Student: The target is a DUF4440 domain-containing protein from Hyphomicrobiales, with this sequence: MKGRALATLLMGSWALTGSPAIADTTAEKAIRDALTRWTADFNARDASRICDLFAPDLRYDFRGQPERDFNAMCSGLKQALADRSKTLSYAFDIKEIIVSGDMAIVRLVWTSKLSRSDSGQVIETKEPGLDVFRRQPDGMWRISRYMAYEAP

The starting minibinder is: MIIELFEQYFKMIYNGKKYKVKIRKFKDGDDYFYIAYIYDGDRVRVKYFDGDFDIFDIVLYFIKE

In silico complex, binder last:
Amino acid sequence: MKGRALATLLMGSWALTGSPAIADTTAEKAIRDALTRWTADFNARDASRICDLFAPDLRYDFRGQPERDFNAMCSGLKQALADRSKTLSYAFDIKEIIVSGDMAIVRLVWTSKLSRSDSGQVIETKEPGLDVFRRQPDGMWRISRYMAYEAP
Amino acid sequence: MIIELFEQYFKMIYNGKKYKVKIRKFKDGDDYFYIAYIYDGDRVRVKYFDGDFDIFDIVLYFIKE
């Protein structure tokens, strides 16, 4: 027991304190927390902060639609949460986060589930995509660019 | 002129069974139409839809009993 506890403490402390990768950990955690919070808020139908994941200069492309902006994203999210005839929920799977200064690239897959209240049907969509996060003047990380497609 | 606008892919889950669906949307002048492909194992079924329709009804349309 003694030798195992000592080796574990030394190895854990050494690896954590000496790694340059830990310099990116704060930004990665902030980005994971932002995505987690947004997802929880959306799935709980809480619209009070639902636009806060996105930067005011947002531009994004999806499903062959014209380029859209922050107002389109925010309006669409609020409309989706207000529609009581359908329930939309999200989950995400982060593939990687690459941080460079005040910008980060997140490669991820969103899974959406859409159902009608009177139906036994669920539409599940897998959406691989890429988010560009930027650190804002207030210190928060927000999505400024986004592109995704629906996977087969 | 007929123009293909996009393809959309999703999975429809109904009565515990999963169906892979592809929808192709087309513009023909001021009108729209869709071609839906339903994959069930090795089998693919194809249907044409004119105008607006509820995507929740696609699988039911293919599997009506």

Where do they meet?

Tutor: The binder's first strand pairs with the target strand carrying V122 to E124 and reaches target loop residues R63, E150 and P152. The binder's helix, around F56, lies against target L114, R116 and I123. All structures and binding outcomes here are computed predictions, not measurements.

Student: What is the expected binding outcome of changing the binder's L to M at position 60?

Tutor: Probably unchanged binding. Either hydrophobic side chain rests against target Q121 from the helix, so the starting design remains the running best.

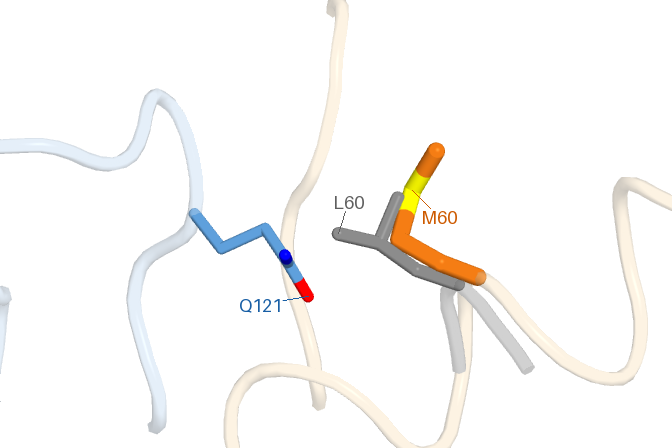
L to M at position 60 beside target Q121, with the old side chain gray, the new one orange and the target blue. In every panel, a dashed line is a polar contact in that particular model; the description keeps to bonds found in a majority of the models.

Student: Does N to K at position 15 sacrifice binding strength?

Tutor: No, predicted strength is preserved. This loop position only grazes target G120 either way, and the added charge finds no partner. We keep N15.

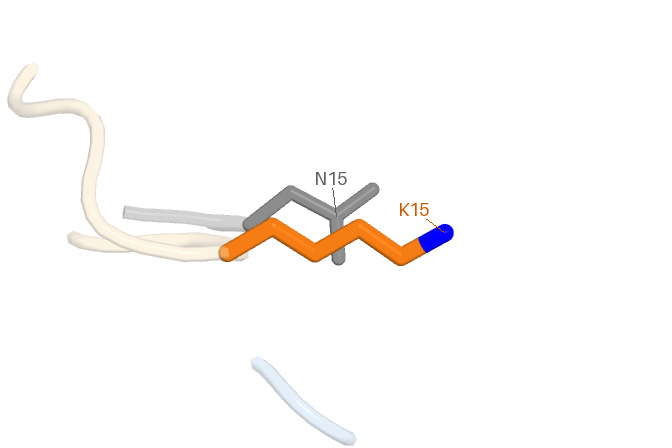
N to K at position 15, with no target residue near enough to draw.

Student: What is the expected effect of K to E at position 11, I to S at position 55 and L to Q at position 60 together?

Tutor: Binding is expected to fall sharply, and the design has no reliable placement. Binder K11 forms a salt bridge with target E124, which glutamate could repel. The helix mutations make the side chains facing target I123 and Q121 polar. Any of these could contribute, and none is kept.

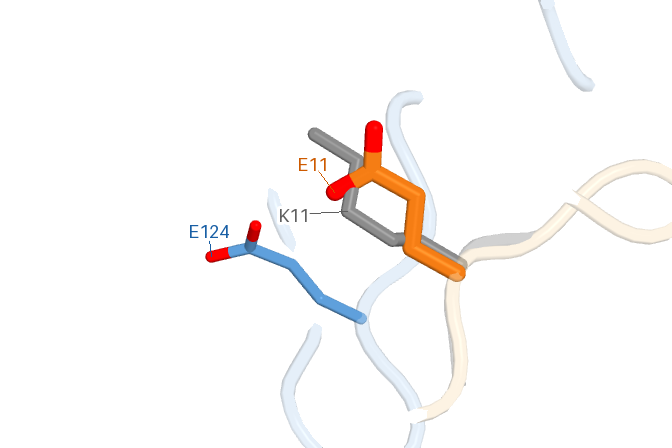
K to E at position 11, with target E124.

Student: Do F to I at position 10, M to R at position 12 and F to H at position 56 weaken the interaction?

Tutor: Yes, the prediction is far weaker, with no trustworthy binding arrangement. All three original residues touch target I123, and F56 also reaches K86, L114, S115, R116 and Q121. Disrupting that hydrophobic cluster may be the cause, though the mutations cannot be judged separately. We discard them.

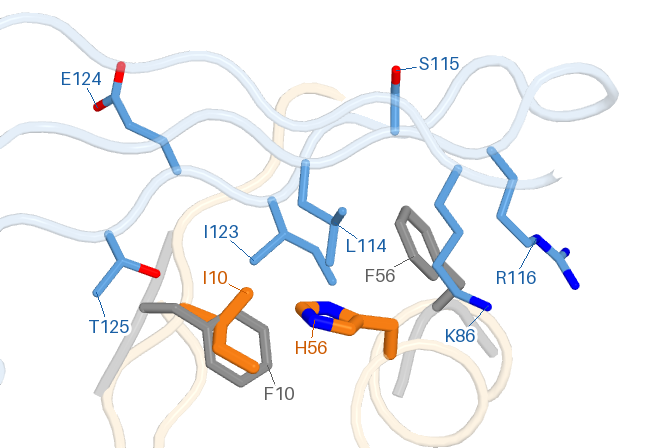
F to H at position 56 and F to I at position 10, overlaid on the earlier pose near target L114, R116 and I123.

Student: What binding outcome is expected from Q to L at position 8?

Tutor: Probably diminished binding, so Q8 stays. On the first strand, it lies against target R63. With leucine the binder's placement becomes uncertain, and the contacts do not reveal why.

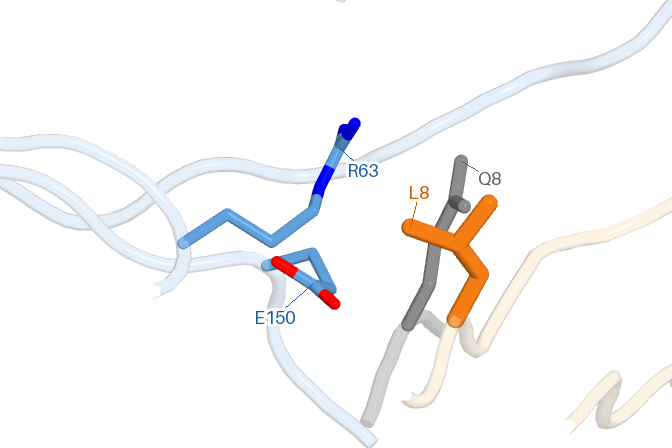
Q to L at position 8, with target R63 and E150.

Student: Does Q to D at position 8 sacrifice strength?

Tutor: Yes, much of the predicted strength is lost, and the placement is again uncertain. Aspartate might seem suited to target R63, but it is short, and target E150 is nearby and may repel it. We drop it.

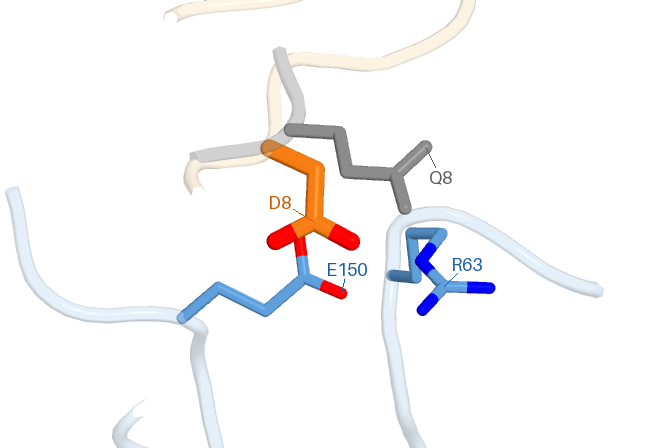
Q to D at position 8, overlaid on the earlier pose with target R63 and E150.

Student: What effect should Q to F at position 8 have?

Tutor: It is expected to have little effect on binding. The ring touches both R63 and E150 on the target, but binder Y9 loses its backbone hydrogen bond to E150, and binder L60 leaves target Q121. Gains and losses may cancel. The starting design is still the running best.

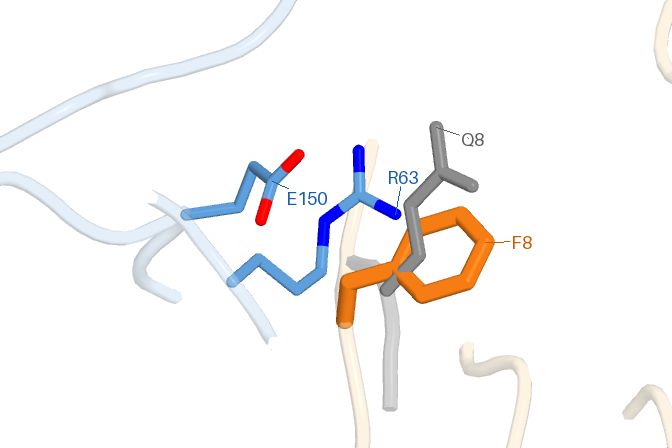
Q to F at position 8, with target R63 and E150.

Student: Does D to F at position 57 weaken the interaction?

Tutor: Yes, severely in the prediction, which gives no dependable pose. D57, on the helix, forms a salt bridge with target R116. A bulky neutral ring cannot replace that pairing, which may explain the loss. D57 stays.

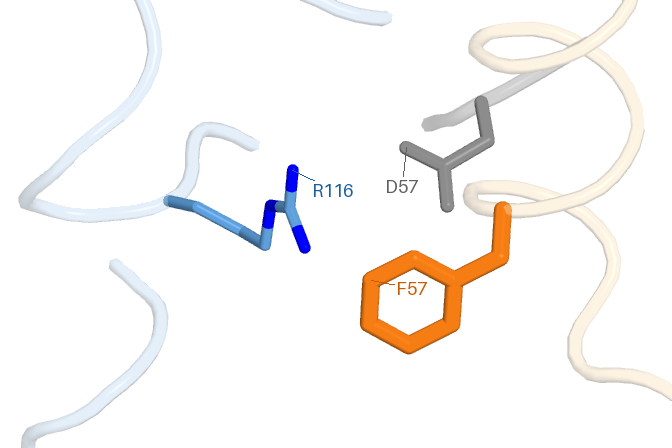
D to F at position 57, overlaid on the earlier pose with target R116.

Student: What is the expected outcome of M to Y at position 12?

Tutor: Probably improved binding. Methionine on this strand touches target Q121 and I123. Tyrosine gives up I123 but keeps Q121 and hydrogen-bonds to it, so a ring with a polar tip seems to suit the spot. This design becomes the running best.

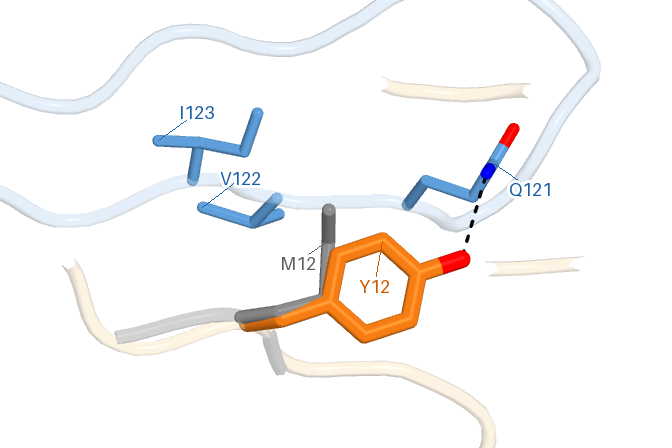
M to Y at position 12, with target Q121, V122 and I123.

Student: Do E to F at position 7, Y to N at position 12 and F to L at position 56 sacrifice strength?

Tutor: Yes, predicted strength drops steeply, and no convincing pose emerges. Binder E7 only brushes target E150, whereas the other mutations remove the ring against Q121 and the ring spanning L114, R116 and I123. Lost packing is plausible, but no single mutation can be blamed. None carries forward.

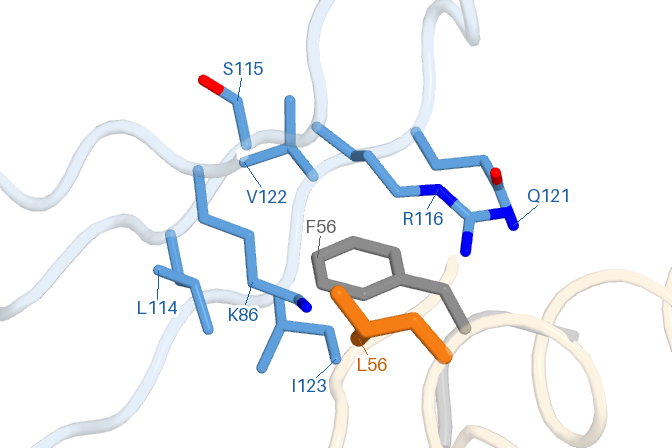
F to L at position 56, overlaid on the earlier pose near target L114, R116 and I123.

Student: What effect is expected from K to R at position 11, F to W at position 56 and D to K at position 57?

Tutor: They are expected to diminish binding, so we leave them out. R11 keeps the backbone pairing with target E124 and reaches the A151 and P152 backbone, but the E124 salt bridge passes to binder K18. W56 retains most of the packing without the backbone hydrogen bond to Q121. K57 no longer pairs with target R116, and binder D54 loses its bridges to K86 and R116. Those lost charge pairs may outweigh the gains.

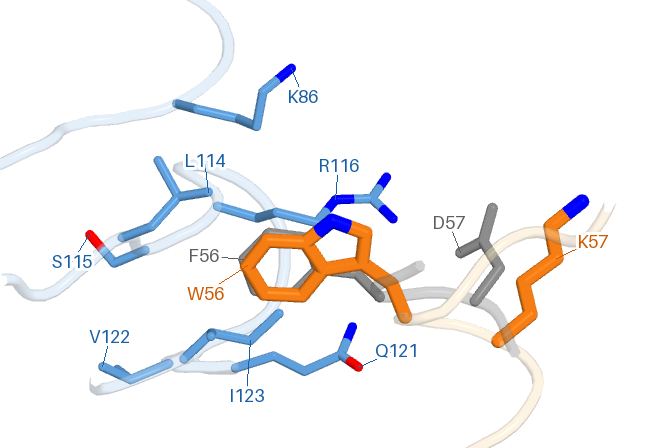
F to W at position 56 and D to K at position 57, near target K86, R116 and Q121.

Student: Does F to Y at position 6 weaken the interaction?

Tutor: No, the modelled interaction is essentially unaffected. In the running best, F6 has no consistent target contact. Tyrosine leans on target R63, apparently adding little, so F6 stays.

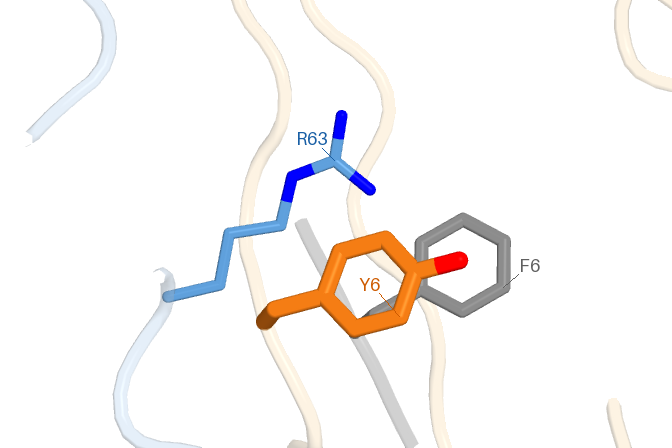
F to Y at position 6, with target R63.

Student: What is the expected outcome of D to W at position 54?

Tutor: Probably much diminished binding, with the binder's placement in doubt. From the loop before the helix, D54 bridges to target K86 and R116. Tryptophan removes the charge and adds bulk, and either could hurt. We keep D54.

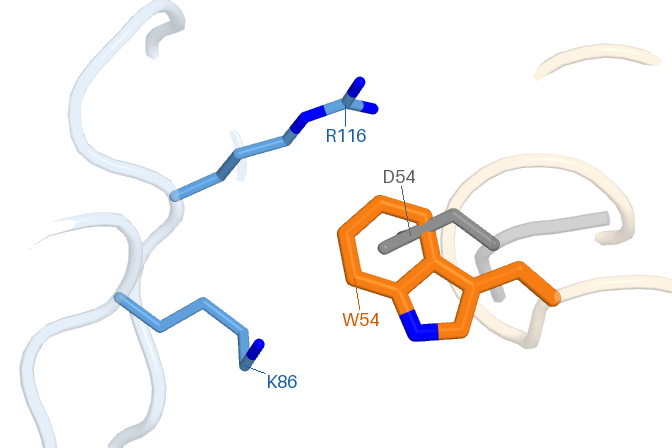
D to W at position 54, overlaid on the earlier pose with target K86 and R116.

Student: Does F to K at position 10 sacrifice strength?

Tutor: No, predicted strength improves, making this the running best. Like the ring, lysine's carbon chain lies against target I123, but its charged tip adds a hydrogen bond to T125 and a salt bridge with E150, the likely source of the gain. Nearby, binder Y12 shifts from Q121 to I123, Q8 leaves R63, and F6 picks up target G64.

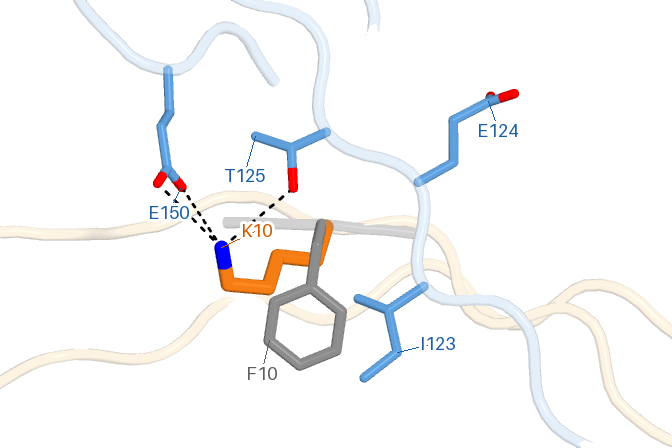
F to K at position 10, with target I123, T125 and E150.

Student: With K10 present, what effect should F to Y at position 6 have?

Tutor: It is expected to make little difference to binding. F6 now touches target R63 and G64, while tyrosine touches only R63. The running best is unchanged.

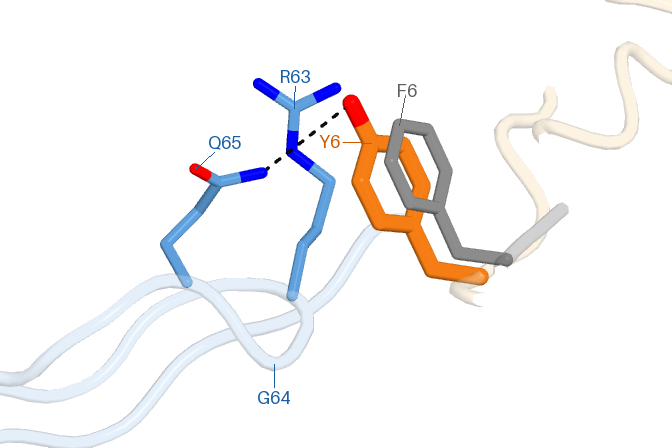
F to Y at position 6, with target R63, G64 and Q65.

Student: Do F to Y at position 6, Q to M at position 8 and I to T at position 13 together weaken the interaction?

Tutor: No, the predicted interaction tightens, and all three enter the running best. Y6 touches target R63. Flexible M8 spans R63 and E150, where Q8 reaches only E150, and binder Y9 gains packing against E150. T13 preserves the backbone pairing with target V122. Since Y6 alone changes little, the gain presumably involves M8, T13 or the combination.

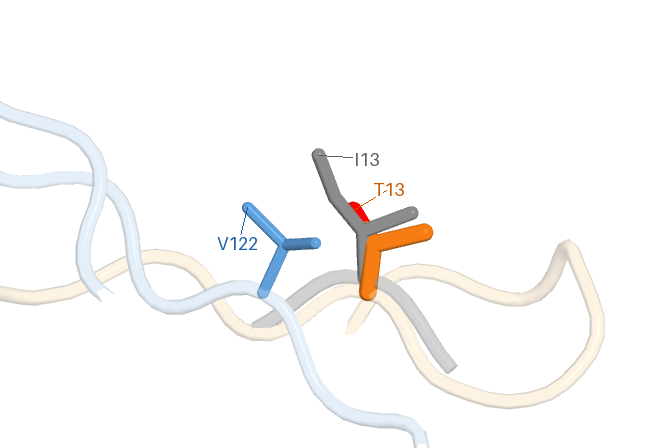
I to T at position 13, with target V122.

Student: What is the expected outcome of Y to I at position 9?

Tutor: Probably greatly diminished binding. Y9 lies across target E150, A151 and P152, with a backbone hydrogen bond to E150. Isoleucine pairs with the A151 backbone instead and packs only against P152. The broad ring seems important, and we retain it.

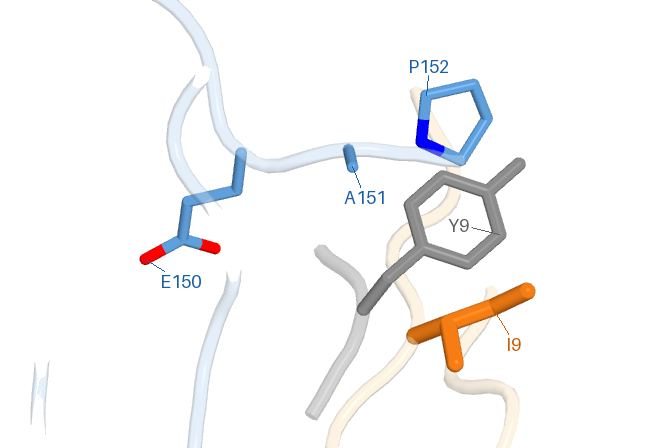
Y to I at position 9, with target E150, A151 and P152.

Student: Does I to L at position 55 sacrifice strength?

Tutor: No, predicted strength is preserved. I55 sits against target I123, while leucine only skims L114 and I123, so the exact fit seems to matter little. I55 stays.

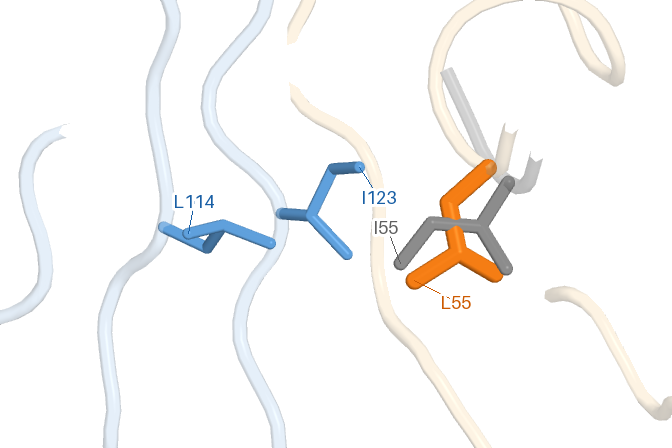
I to L at position 55, with target L114 and I123.

Student: Which design is best overall, and what does this target want?

Tutor: The best carries Y6, M8, K10, Y12 and T13. Its predicted binding is far better than the start's, with a confidently modelled interface: MIIELYEMYKKYTYNGKKYKVKIRKFKDGDDYFYIAYIYDGDRVRVKYFDGDFDIFDIVLYFIKE

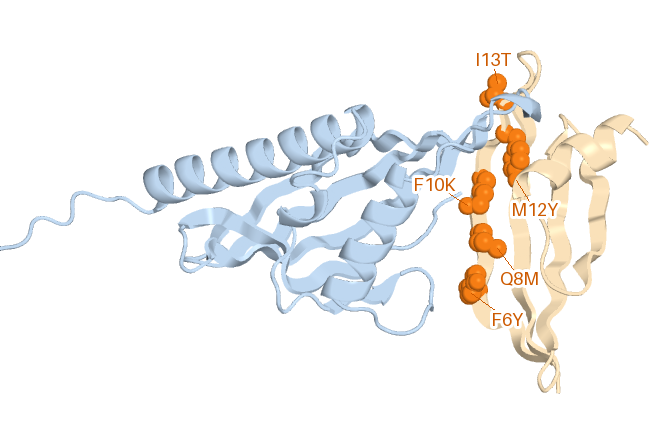
The final complex, with the target pale blue, the binder pale orange and the mutated side chains as orange spheres.

Tutor: The predictions favor a binder strand whose positions 11 and 13 pair by backbone with target E124 and V122. Along it, they favor an aromatic ring at 9 against P152, a long positive side chain at 10 reaching past I123 to E150, and tyrosine at 12. Methionine fits at 8, though its own contribution is unresolved.

Around the helix, they favor acidic residues at 54 and 57 near target R116, and F56 covering L114 and I123, although F56 is only varied alongside other mutations. Positions 6, 15, 55 and 60 tolerate the substitutions tried singly. The predictions argue against leucine or aspartate at 8, isoleucine at 9, and bulky rings in place of either aspartate facing R116.